Target, a DUF427 domain-containing protein from Bradymonadales: MSLHTSPSQESIWEYPTPPALEPNRRHIRVLVGRTAVADSTRTLRLVHTGHPPHYYIPPEDVRLDLLQSSSHCSFCEWKGVATYFDLRLGSTLIEAAAWTYLRPPRNFQALRDYIAFFPHKVDRCLVDHMSVSPEAQPERGGWITPDLVGPFR

Starting design, an 84-residue minibinder: GLKKVAKKAEKNYKIKKPTKSALKKAEKMFDRIADSFKEEGIKLTEEQKEKIQQLLIVYYALGLEGEPFIIPAGNITVNKGAAV

Predicted structure:
Amino acid sequence: MSLHTSPSQESIWEYPTPPALEPNRRHIRVLVGRTAVADSTRTLRLVHTGHPPHYYIPPEDVRLDLLQSSSHCSFCEWKGVATYFDLRLGSTLIEAAAWTYLRPPRNFQALRDYIAFFPHKVDRCLVDHMSVSPEAQPERGGWITPDLVGPFR
Amino acid sequence: GLKKVAKKAEKNYKIKKPTKSALKKAEKMFDRIADSFKEEGIKLTEEQKEKIQQLLIVYYALGLEGEPFIIPAGNITVNKGAAV
Repeated sequence: MSLHTSPSQESIWEYPTPPALEPNRRHIRVLVGRTAVADSTRTLRLVHTGHPPHYYIPPEDVRLDLLQSSSHCSFCEWKGVATYFDLRLGSTLIEAAAWTYLRPPRNFQALRDYIAFFPHKVDRCLVDHMSVSPEAQPERGGWITPDLVGPFR
Repeated sequence: GLKKVAKKAEKNYKIKKPTKSALKKAEKMFDRIADSFKEEGIKLTEEQKEKIQQLLIVYYALGLEGEPFIIPAGNITVNKGAAV
């Protein structure tokens, strides 16, 4: 049985500005303990020059019963206002673990209601079999996988 | 406009008096931010509005247009060129 030992390389510095959305069929999972909080093969991948990607997950593929509204909000010049969710698993509360854009501008309307997660706030994020590392400034929310080429900020 | 807030920004952040052009850019960007939060039904407090206004004034007064910024204001964060 042969295995691939030479992964594709993808430079984050070749991503576009302004940021772009692309369909993603790779298997995205977000795990806390033994719980898959999200599990999807139909996410939108957001790419932006010098940033690792975000993965925006359709709400149908997210355990919405585990999400509670957070009072935190943010504004992005391209995507508009993000609202945030806390993640509750029994007695455990993870504050502002995920975000969504309810009224994204026209260029980003495909993101509407999709949910993204901070990799540093959950136990594990996966893109297919690749484990995700958070950025050095993890509040940027980027998903670093071994097939990406930096430098990372 | 933003003349009263600009005087506070000058004092609080130790900047020179902003040009009229810098103030117009700060006002335009603030109006865009405020309109976006209004459309979401999210009400900014007067304290939050003023902090965002002051830091936008500082940003444009220092000629930083084109650079990313993050403005925290309580439970609100305003980003330019940042990921979220």

The site centres on the target strand containing Cys73, Ser74 and Phe75. The binder's second strand pairs with it backbone to backbone, its second helix lies over target Phe75 and Val81, and its tail reaches target Trp99, Phe118 and Arg140. No experiment backs the structures or binding outcomes here; all are computed predictions.

Each candidate is one mutation of the running best, initially the starting design.

## Candidate 1: position 40

Is this a worse predicted binder after p.Glu40Pro than the running best?

Prediction: Yes, it binds worse. Binder Glu40, in the second helix, rests against target Val81 and Arg103. Proline keeps Arg103 but trades Val81 for Leu102. Lacking a backbone NH, it probably unsettles the helix.

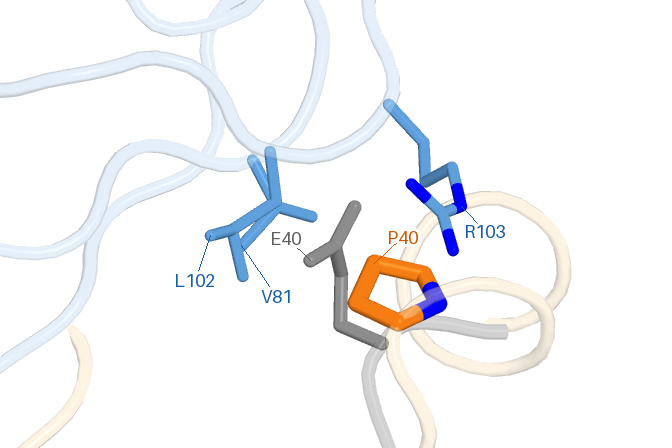
p.Glu40Pro beside target Val81, Leu102 and Arg103, with the old side chain gray, the new one orange and target residues blue. Here and below, any dashes link polar atoms that lie close in one sampled model; the text counts only contacts that most of the models share.

## Candidate 2: position 40

After p.Glu40Ala, does predicted binding to the target go down?

Prediction: No, it stays level. Alanine touches target Val81 and Leu102 and leaves Arg103. The binder's tail gains contacts, while its Lys80 loses a salt bridge to target Glu77. A small, helix-friendly residue seems sufficient here.

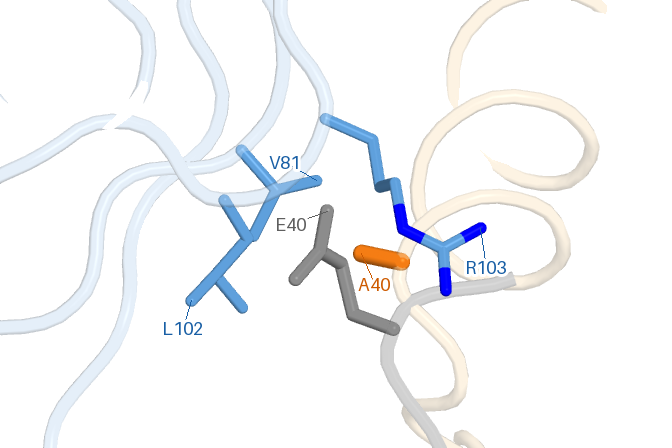
p.Glu40Ala with target Val81, Leu102 and Arg103.

## Candidate 3: position 33

How does p.Ile33Arg rate in the modelling: helps, hurts, or neutral?

Prediction: It hurts badly. Binder Ile33, in the second helix, sits against target Phe75. With arginine, no reliable bound arrangement emerges. A long, charged side chain probably cannot settle into this hydrophobic contact.

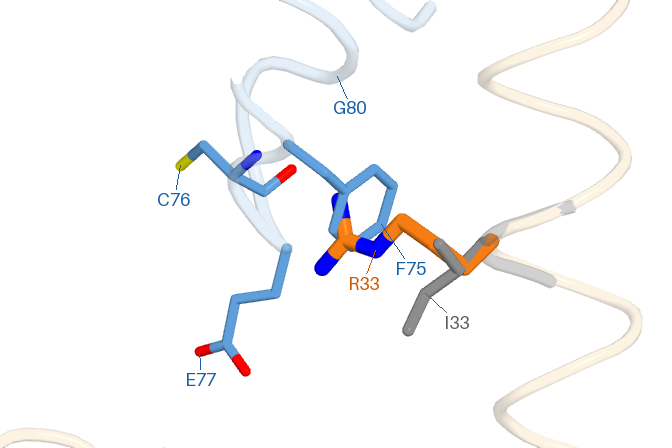
p.Ile33Arg laid onto the earlier design's pose, with target Phe75, Cys76, Glu77 and Gly80.

## Candidate 4: position 72

Does p.Pro72Lys reduce predicted binding to the target?

Prediction: No, it increases it, and this becomes the running best. Neither residue touches the target consistently, and binder Ile76 loses its contact with target Cys73, so the contacts do not explain the gain. Position 72 lies in the binder's first strand, which may form more readily without proline.

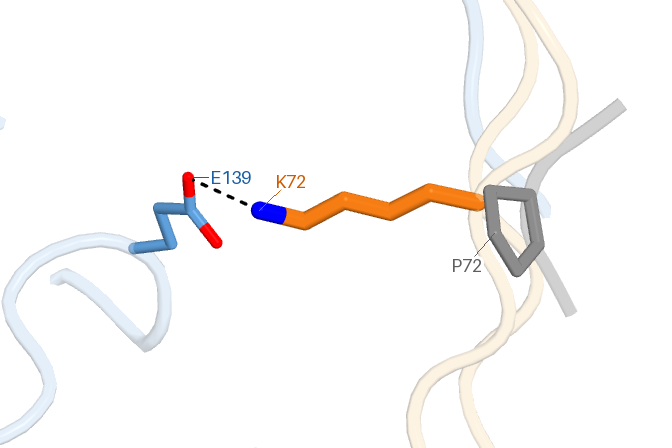
p.Pro72Lys with target Glu139.

## Candidate 5: position 36

What impact does p.Ser36Phe have on computed binding strength?

Prediction: Binding strength decreases. Binder Ser36, in the second helix, touches target Phe75, and the new ring adds Gly80 and Pro105. However, binder Phe37 leaves target Ser74, and binder Gly81 loses its hydrogen bond to target Glu77. The extra bulk may push neighbouring parts out of place.

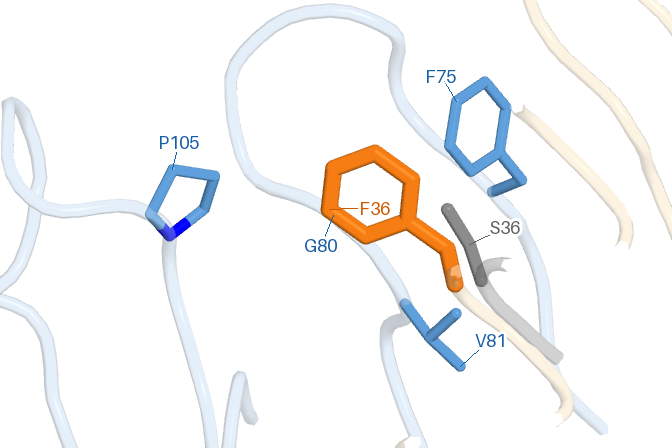
p.Ser36Phe with target Phe75, Gly80, Val81 and Pro105.

## Candidate 6: position 79

How would you characterise the modelled outcome of p.Asn79Lys?

Prediction: Impaired binding. Both residues, in the binder's second strand, make a backbone hydrogen bond with target Phe75, so the contacts offer no explanation. A charged side chain may be costly to shield from water here.

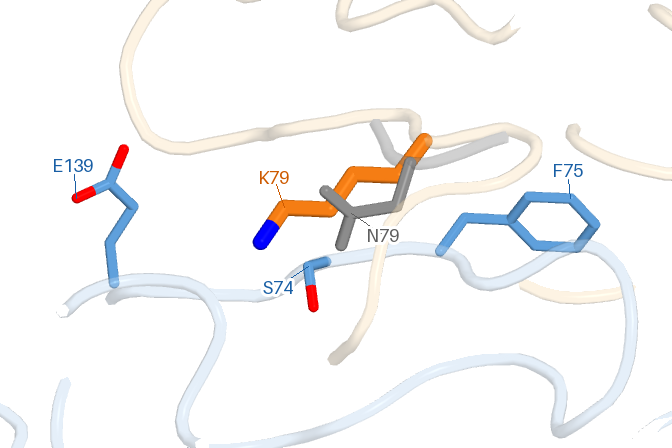
p.Asn79Lys with target Ser74, Phe75 and Glu139.

## Candidate 7: position 79

Is this a worse predicted binder after p.Asn79Phe than the running best?

Prediction: No, it binds better and becomes the running best. Phenylalanine keeps the backbone bond to target Phe75 and lies against Ser74, which binder Thr77 gives up. Binder Ile70 gains target Arg140, and binder Ala82 gains target His48. An uncharged ring favours strands and may fill this space better.

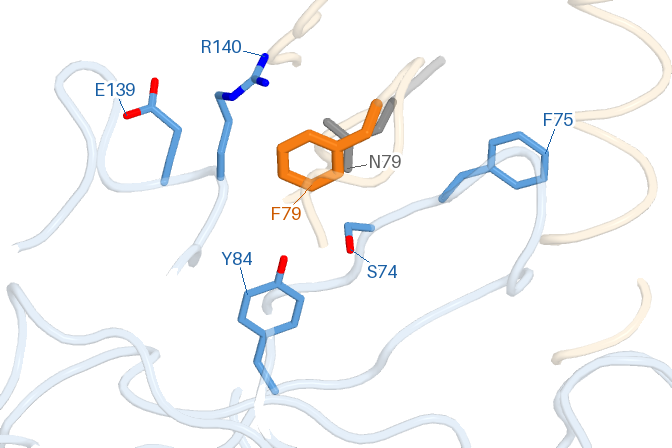
p.Asn79Phe with target Ser74, Phe75, Tyr84, Glu139 and Arg140.

## Candidate 8: position 40

With p.Glu40Leu, is binding expected to go down?

Prediction: No, it stays level, so glutamate remains. In the running best, binder Glu40 forms a salt bridge with target Arg103. Leucine gives that up but still rests on target Val81 and Arg103. As with alanine, the charge appears dispensable.

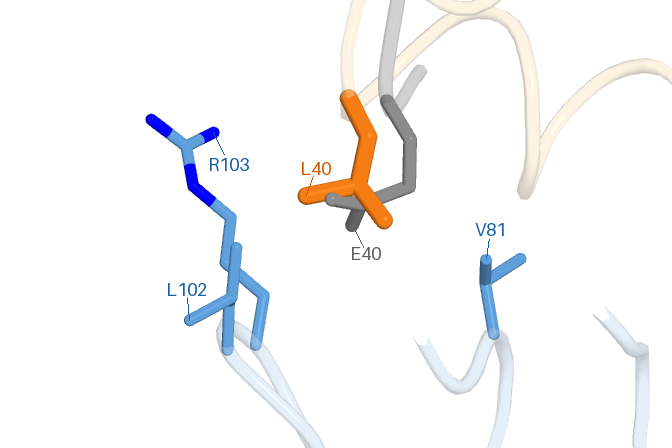
p.Glu40Leu with target Val81, Leu102 and Arg103.

## Candidate 9: position 77

Is p.Thr77Tyr predicted to help, hurt, or be neutral?

Prediction: Neutral. Binder Thr77 pairs its backbone with target Cys73 and Phe75 and hydrogen-bonds to His72. Tyrosine keeps the pairing, drops the His72 bond and reaches target Ser74 and Glu139. A salt bridge that binder Lys72 now makes with Glu139 is lost, so gains and losses may cancel.

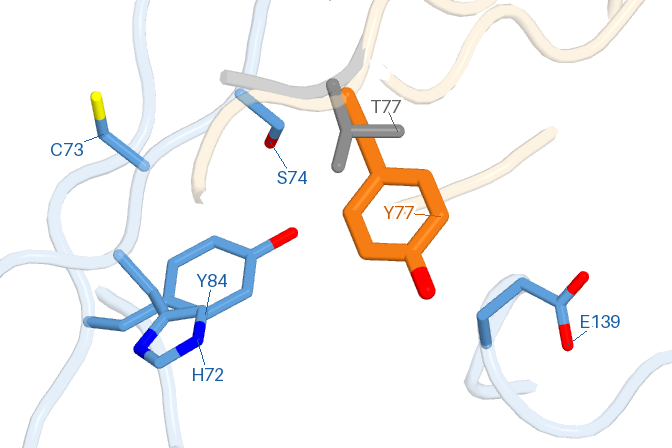
p.Thr77Tyr with target His72, Cys73, Ser74, Tyr84 and Glu139.

## Candidate 10: position 76

Does p.Ile76Val reduce modelled binding to the target?

Prediction: No, binding holds. Either residue, in the binder's second strand, only grazes target His72 and Cys73. Valine is smaller but likewise branched, hydrophobic and suited to strands, which probably preserves the local structure.

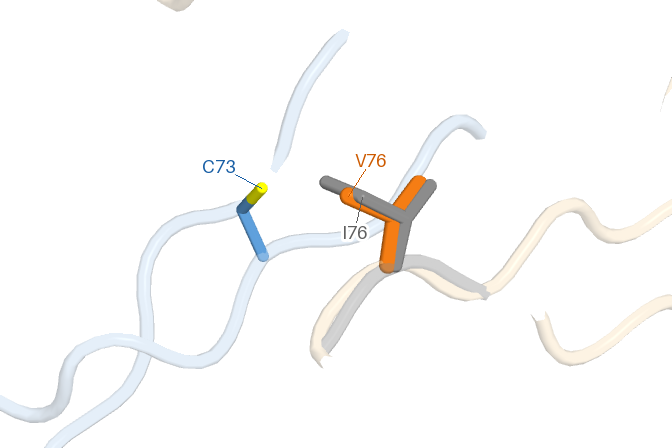
p.Ile76Val with target Cys73.

## Candidate 11: position 79

How does p.Phe79Glu affect predicted binding strength?

Prediction: Binding strength decreases sharply. Glutamate keeps the backbone bond to target Phe75 but touches Cys76 in place of Ser74. Binder Ile70 loses target Glu139 and Arg140, and binder Glu40 loses its salt bridge to target Arg103. With lysine also disfavoured, charge of either sign seems unwelcome, and nearby target Glu139 may add repulsion.

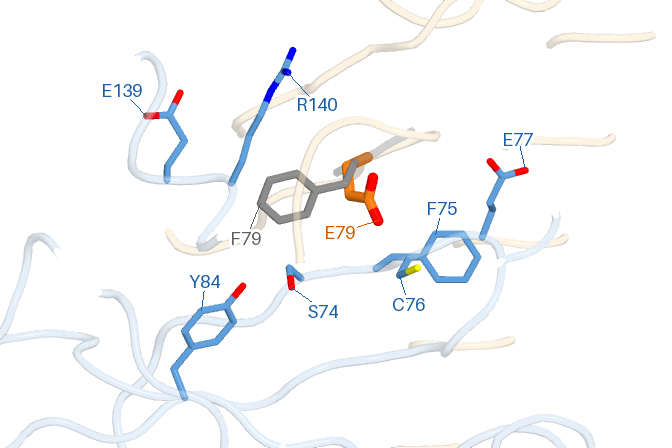
p.Phe79Glu with target Ser74, Phe75, Cys76, Glu139 and Arg140.

## Candidate 12: position 84

What is the computed binding outcome of p.Val84Ile?

Prediction: Unchanged binding. The binder's last residue nestles against target Trp99 and Phe118. Isoleucine keeps both and adds target His54 and a backbone hydrogen bond to Tyr56, while binder Ala82 lets go of target His48. This aromatic patch appears to accept either branched side chain.

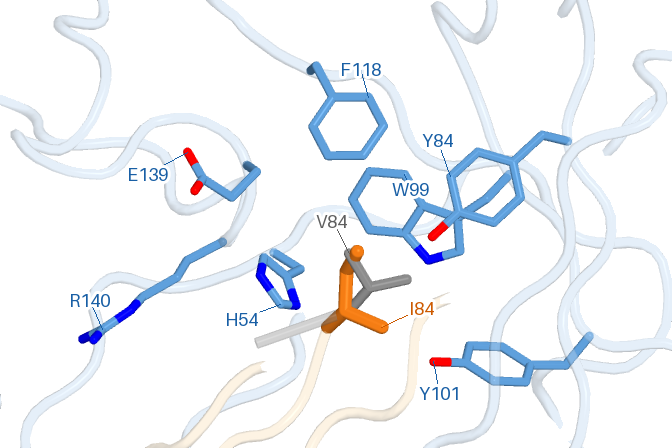
p.Val84Ile with target His54, Trp99, Tyr101 and Phe118.

## Candidate 13: position 81

Does p.Gly81Ser make a worse predicted binder than the running best?

Prediction: No, it binds about the same. The backbone of this tail residue still bonds to target Glu77 and now also to His51. Binder Ala82 loses its hydrogen bond to target His48, so the tail may simply exchange one partner for another.

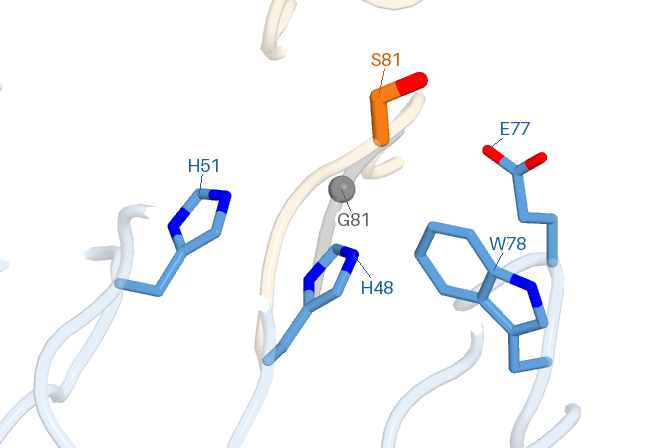
p.Gly81Ser with target His48, His51, Glu77 and Trp78.

## Candidate 14: position 79

After p.Phe79His, does computed binding go down?

Prediction: No, it stays level, and phenylalanine is kept. Histidine retains the backbone bond to target Phe75 but loses the packing on Ser74. That contact therefore seems unlikely to be the whole of phenylalanine's advantage. A flat, largely uncharged ring may be what suits this position.

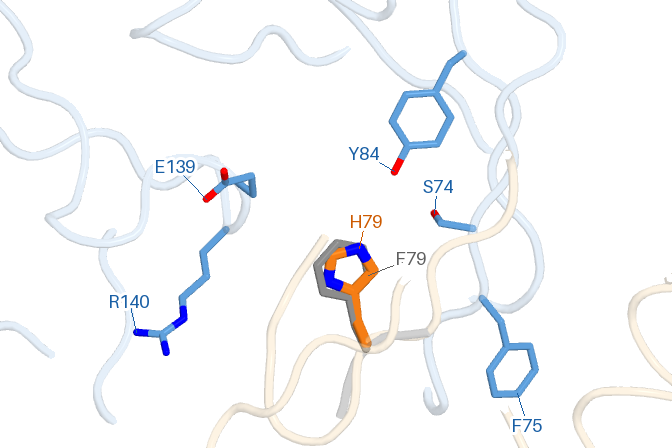
p.Phe79His with target Ser74, Phe75, Tyr84, Glu139 and Arg140.

## Candidate 15: position 83

How does p.Ala83Pro rate for predicted binding: helps, hurts, or neutral?

Prediction: Neutral. Binder Ala83 touches target Arg140, whereas proline lies against His48, His51 and His54, with backbone bonds to His54 and Lys79. Binder Ala82 loses target His48, and binder Val84 loses target Phe118. The tail apparently accommodates proline by rearranging, without net benefit.

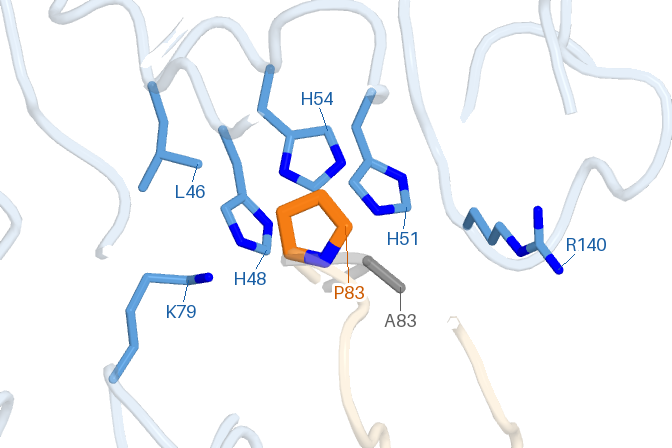
p.Ala83Pro with target His48, His51, His54, Lys79 and Arg140.

## Candidate 16: position 75

Is p.Asn75Leu expected to reduce binding to the target?

Prediction: Yes, it reduces it greatly. Binder Asn75, in the loop before the second strand, hydrogen-bonds with target Ser71, His72 and Cys73. Leucine holds no consistent contact, the binder shifts, and its Ile70 leaves target Glu139 and Arg140. Asparagine's polar amide and aptitude for turns probably anchor the start of the strand pairing.

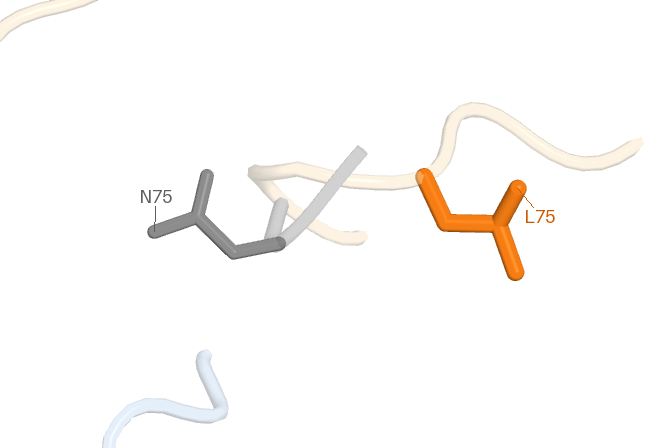
p.Asn75Leu with the old binder laid onto the new pose, and no target residue near enough to draw.

## Candidate 17: position 76

What does p.Ile76Asn do to modelled binding strength?

Prediction: Binding strength decreases steeply, and no dependable pose is found. Binder Ile76 merely brushes target His72 and Cys73, so direct contacts hardly account for this. Since valine is tolerated, a branched hydrophobic residue may be needed to support the binder's own strand and fold.

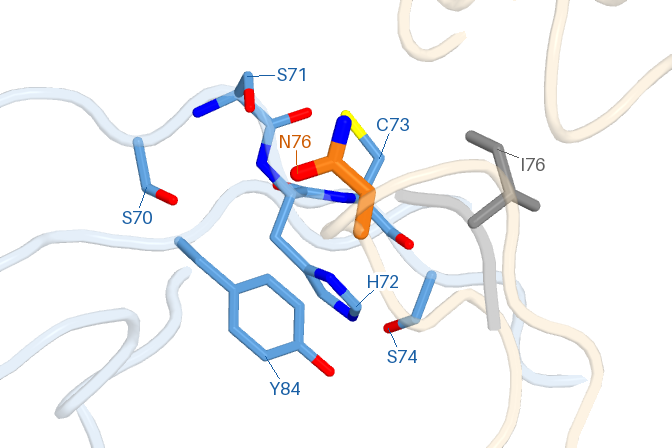
p.Ile76Asn laid onto the earlier design's pose, with target Ser71, His72, Cys73 and Ser74.

## Candidate 18: position 70

How would you describe the predicted outcome of p.Ile70Phe?

Prediction: Unchanged binding. Binder Ile70, in the first strand, leans on target Glu139 and Arg140. Phenylalanine keeps both and adds Gln137, while binder Ala82 loses its hydrogen bond to target His48. More hydrophobic bulk seems to earn little on this polar surface.

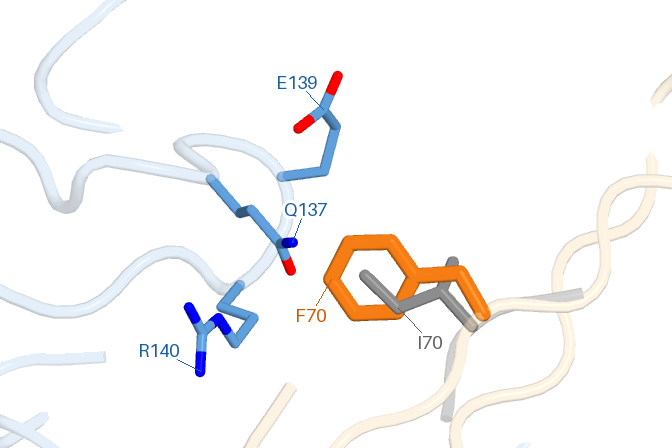
p.Ile70Phe with target Gln137, Glu139 and Arg140.

## Candidate 19: position 82

Is this a worse predicted binder after p.Ala82Gly than the running best?

Prediction: No, it binds better and becomes the running best. Binder Ala82 touches and hydrogen-bonds to target His48, while glycine only skims the surrounding surface. Binder Pro68 and Gly81 gain contacts with target His51, though binder Val84 loses its backbone bonds to target Lys79 and Tyr101. The contacts give no clear verdict, but glycine's flexibility may let the tail settle with less strain.

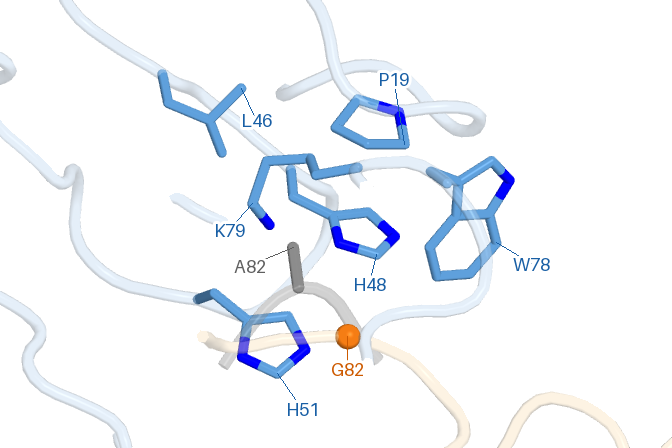
p.Ala82Gly with target His48, His51, Trp78 and Lys79.

## The overall best

The final design carries p.Pro72Lys+p.Asn79Phe+p.Ala82Gly. It is predicted to bind far better than the starting design, with a confidently modelled interface.

Final sequence: GLKKVAKKAEKNYKIKKPTKSALKKAEKMFDRIADSFKEEGIKLTEEQKEKIQQLLIVYYALGLEGEPFIIKAGNITVFKGGAV

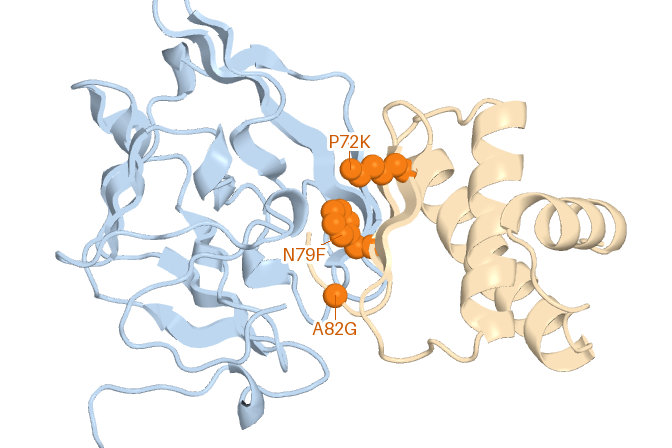
The final complex, with the target pale blue, the binder pale orange and side chains that differ from the start as orange spheres.

## What this target wants

The predictions favour a binder that pairs its backbone with target Cys73 and Phe75 through positions 75, 77 and 79. They favour asparagine at binder position 75, isoleucine or valine at 76, and a ring such as phenylalanine or histidine at 79. Over target Phe75, they favour hydrophobic Ile33 and small Ser36 on the binder's helix. Binder Phe37 and Val78 also cover that ring, though neither is varied here.

Around this core, the predictions prefer lysine to proline at binder position 72, within reach of target Glu139, and glycine to alanine at 82. Valine or isoleucine at 84 suits target Trp99 and Phe118. Binder positions 40, 70, 77, 81 and 83 accept some change without predicted gain, so extra contacts alone are a poor guide.

In the binder, the predictions argue against arginine at 33, charge at 79, a bulky ring at 36, proline at 40, leucine at 75 and polar asparagine at 76.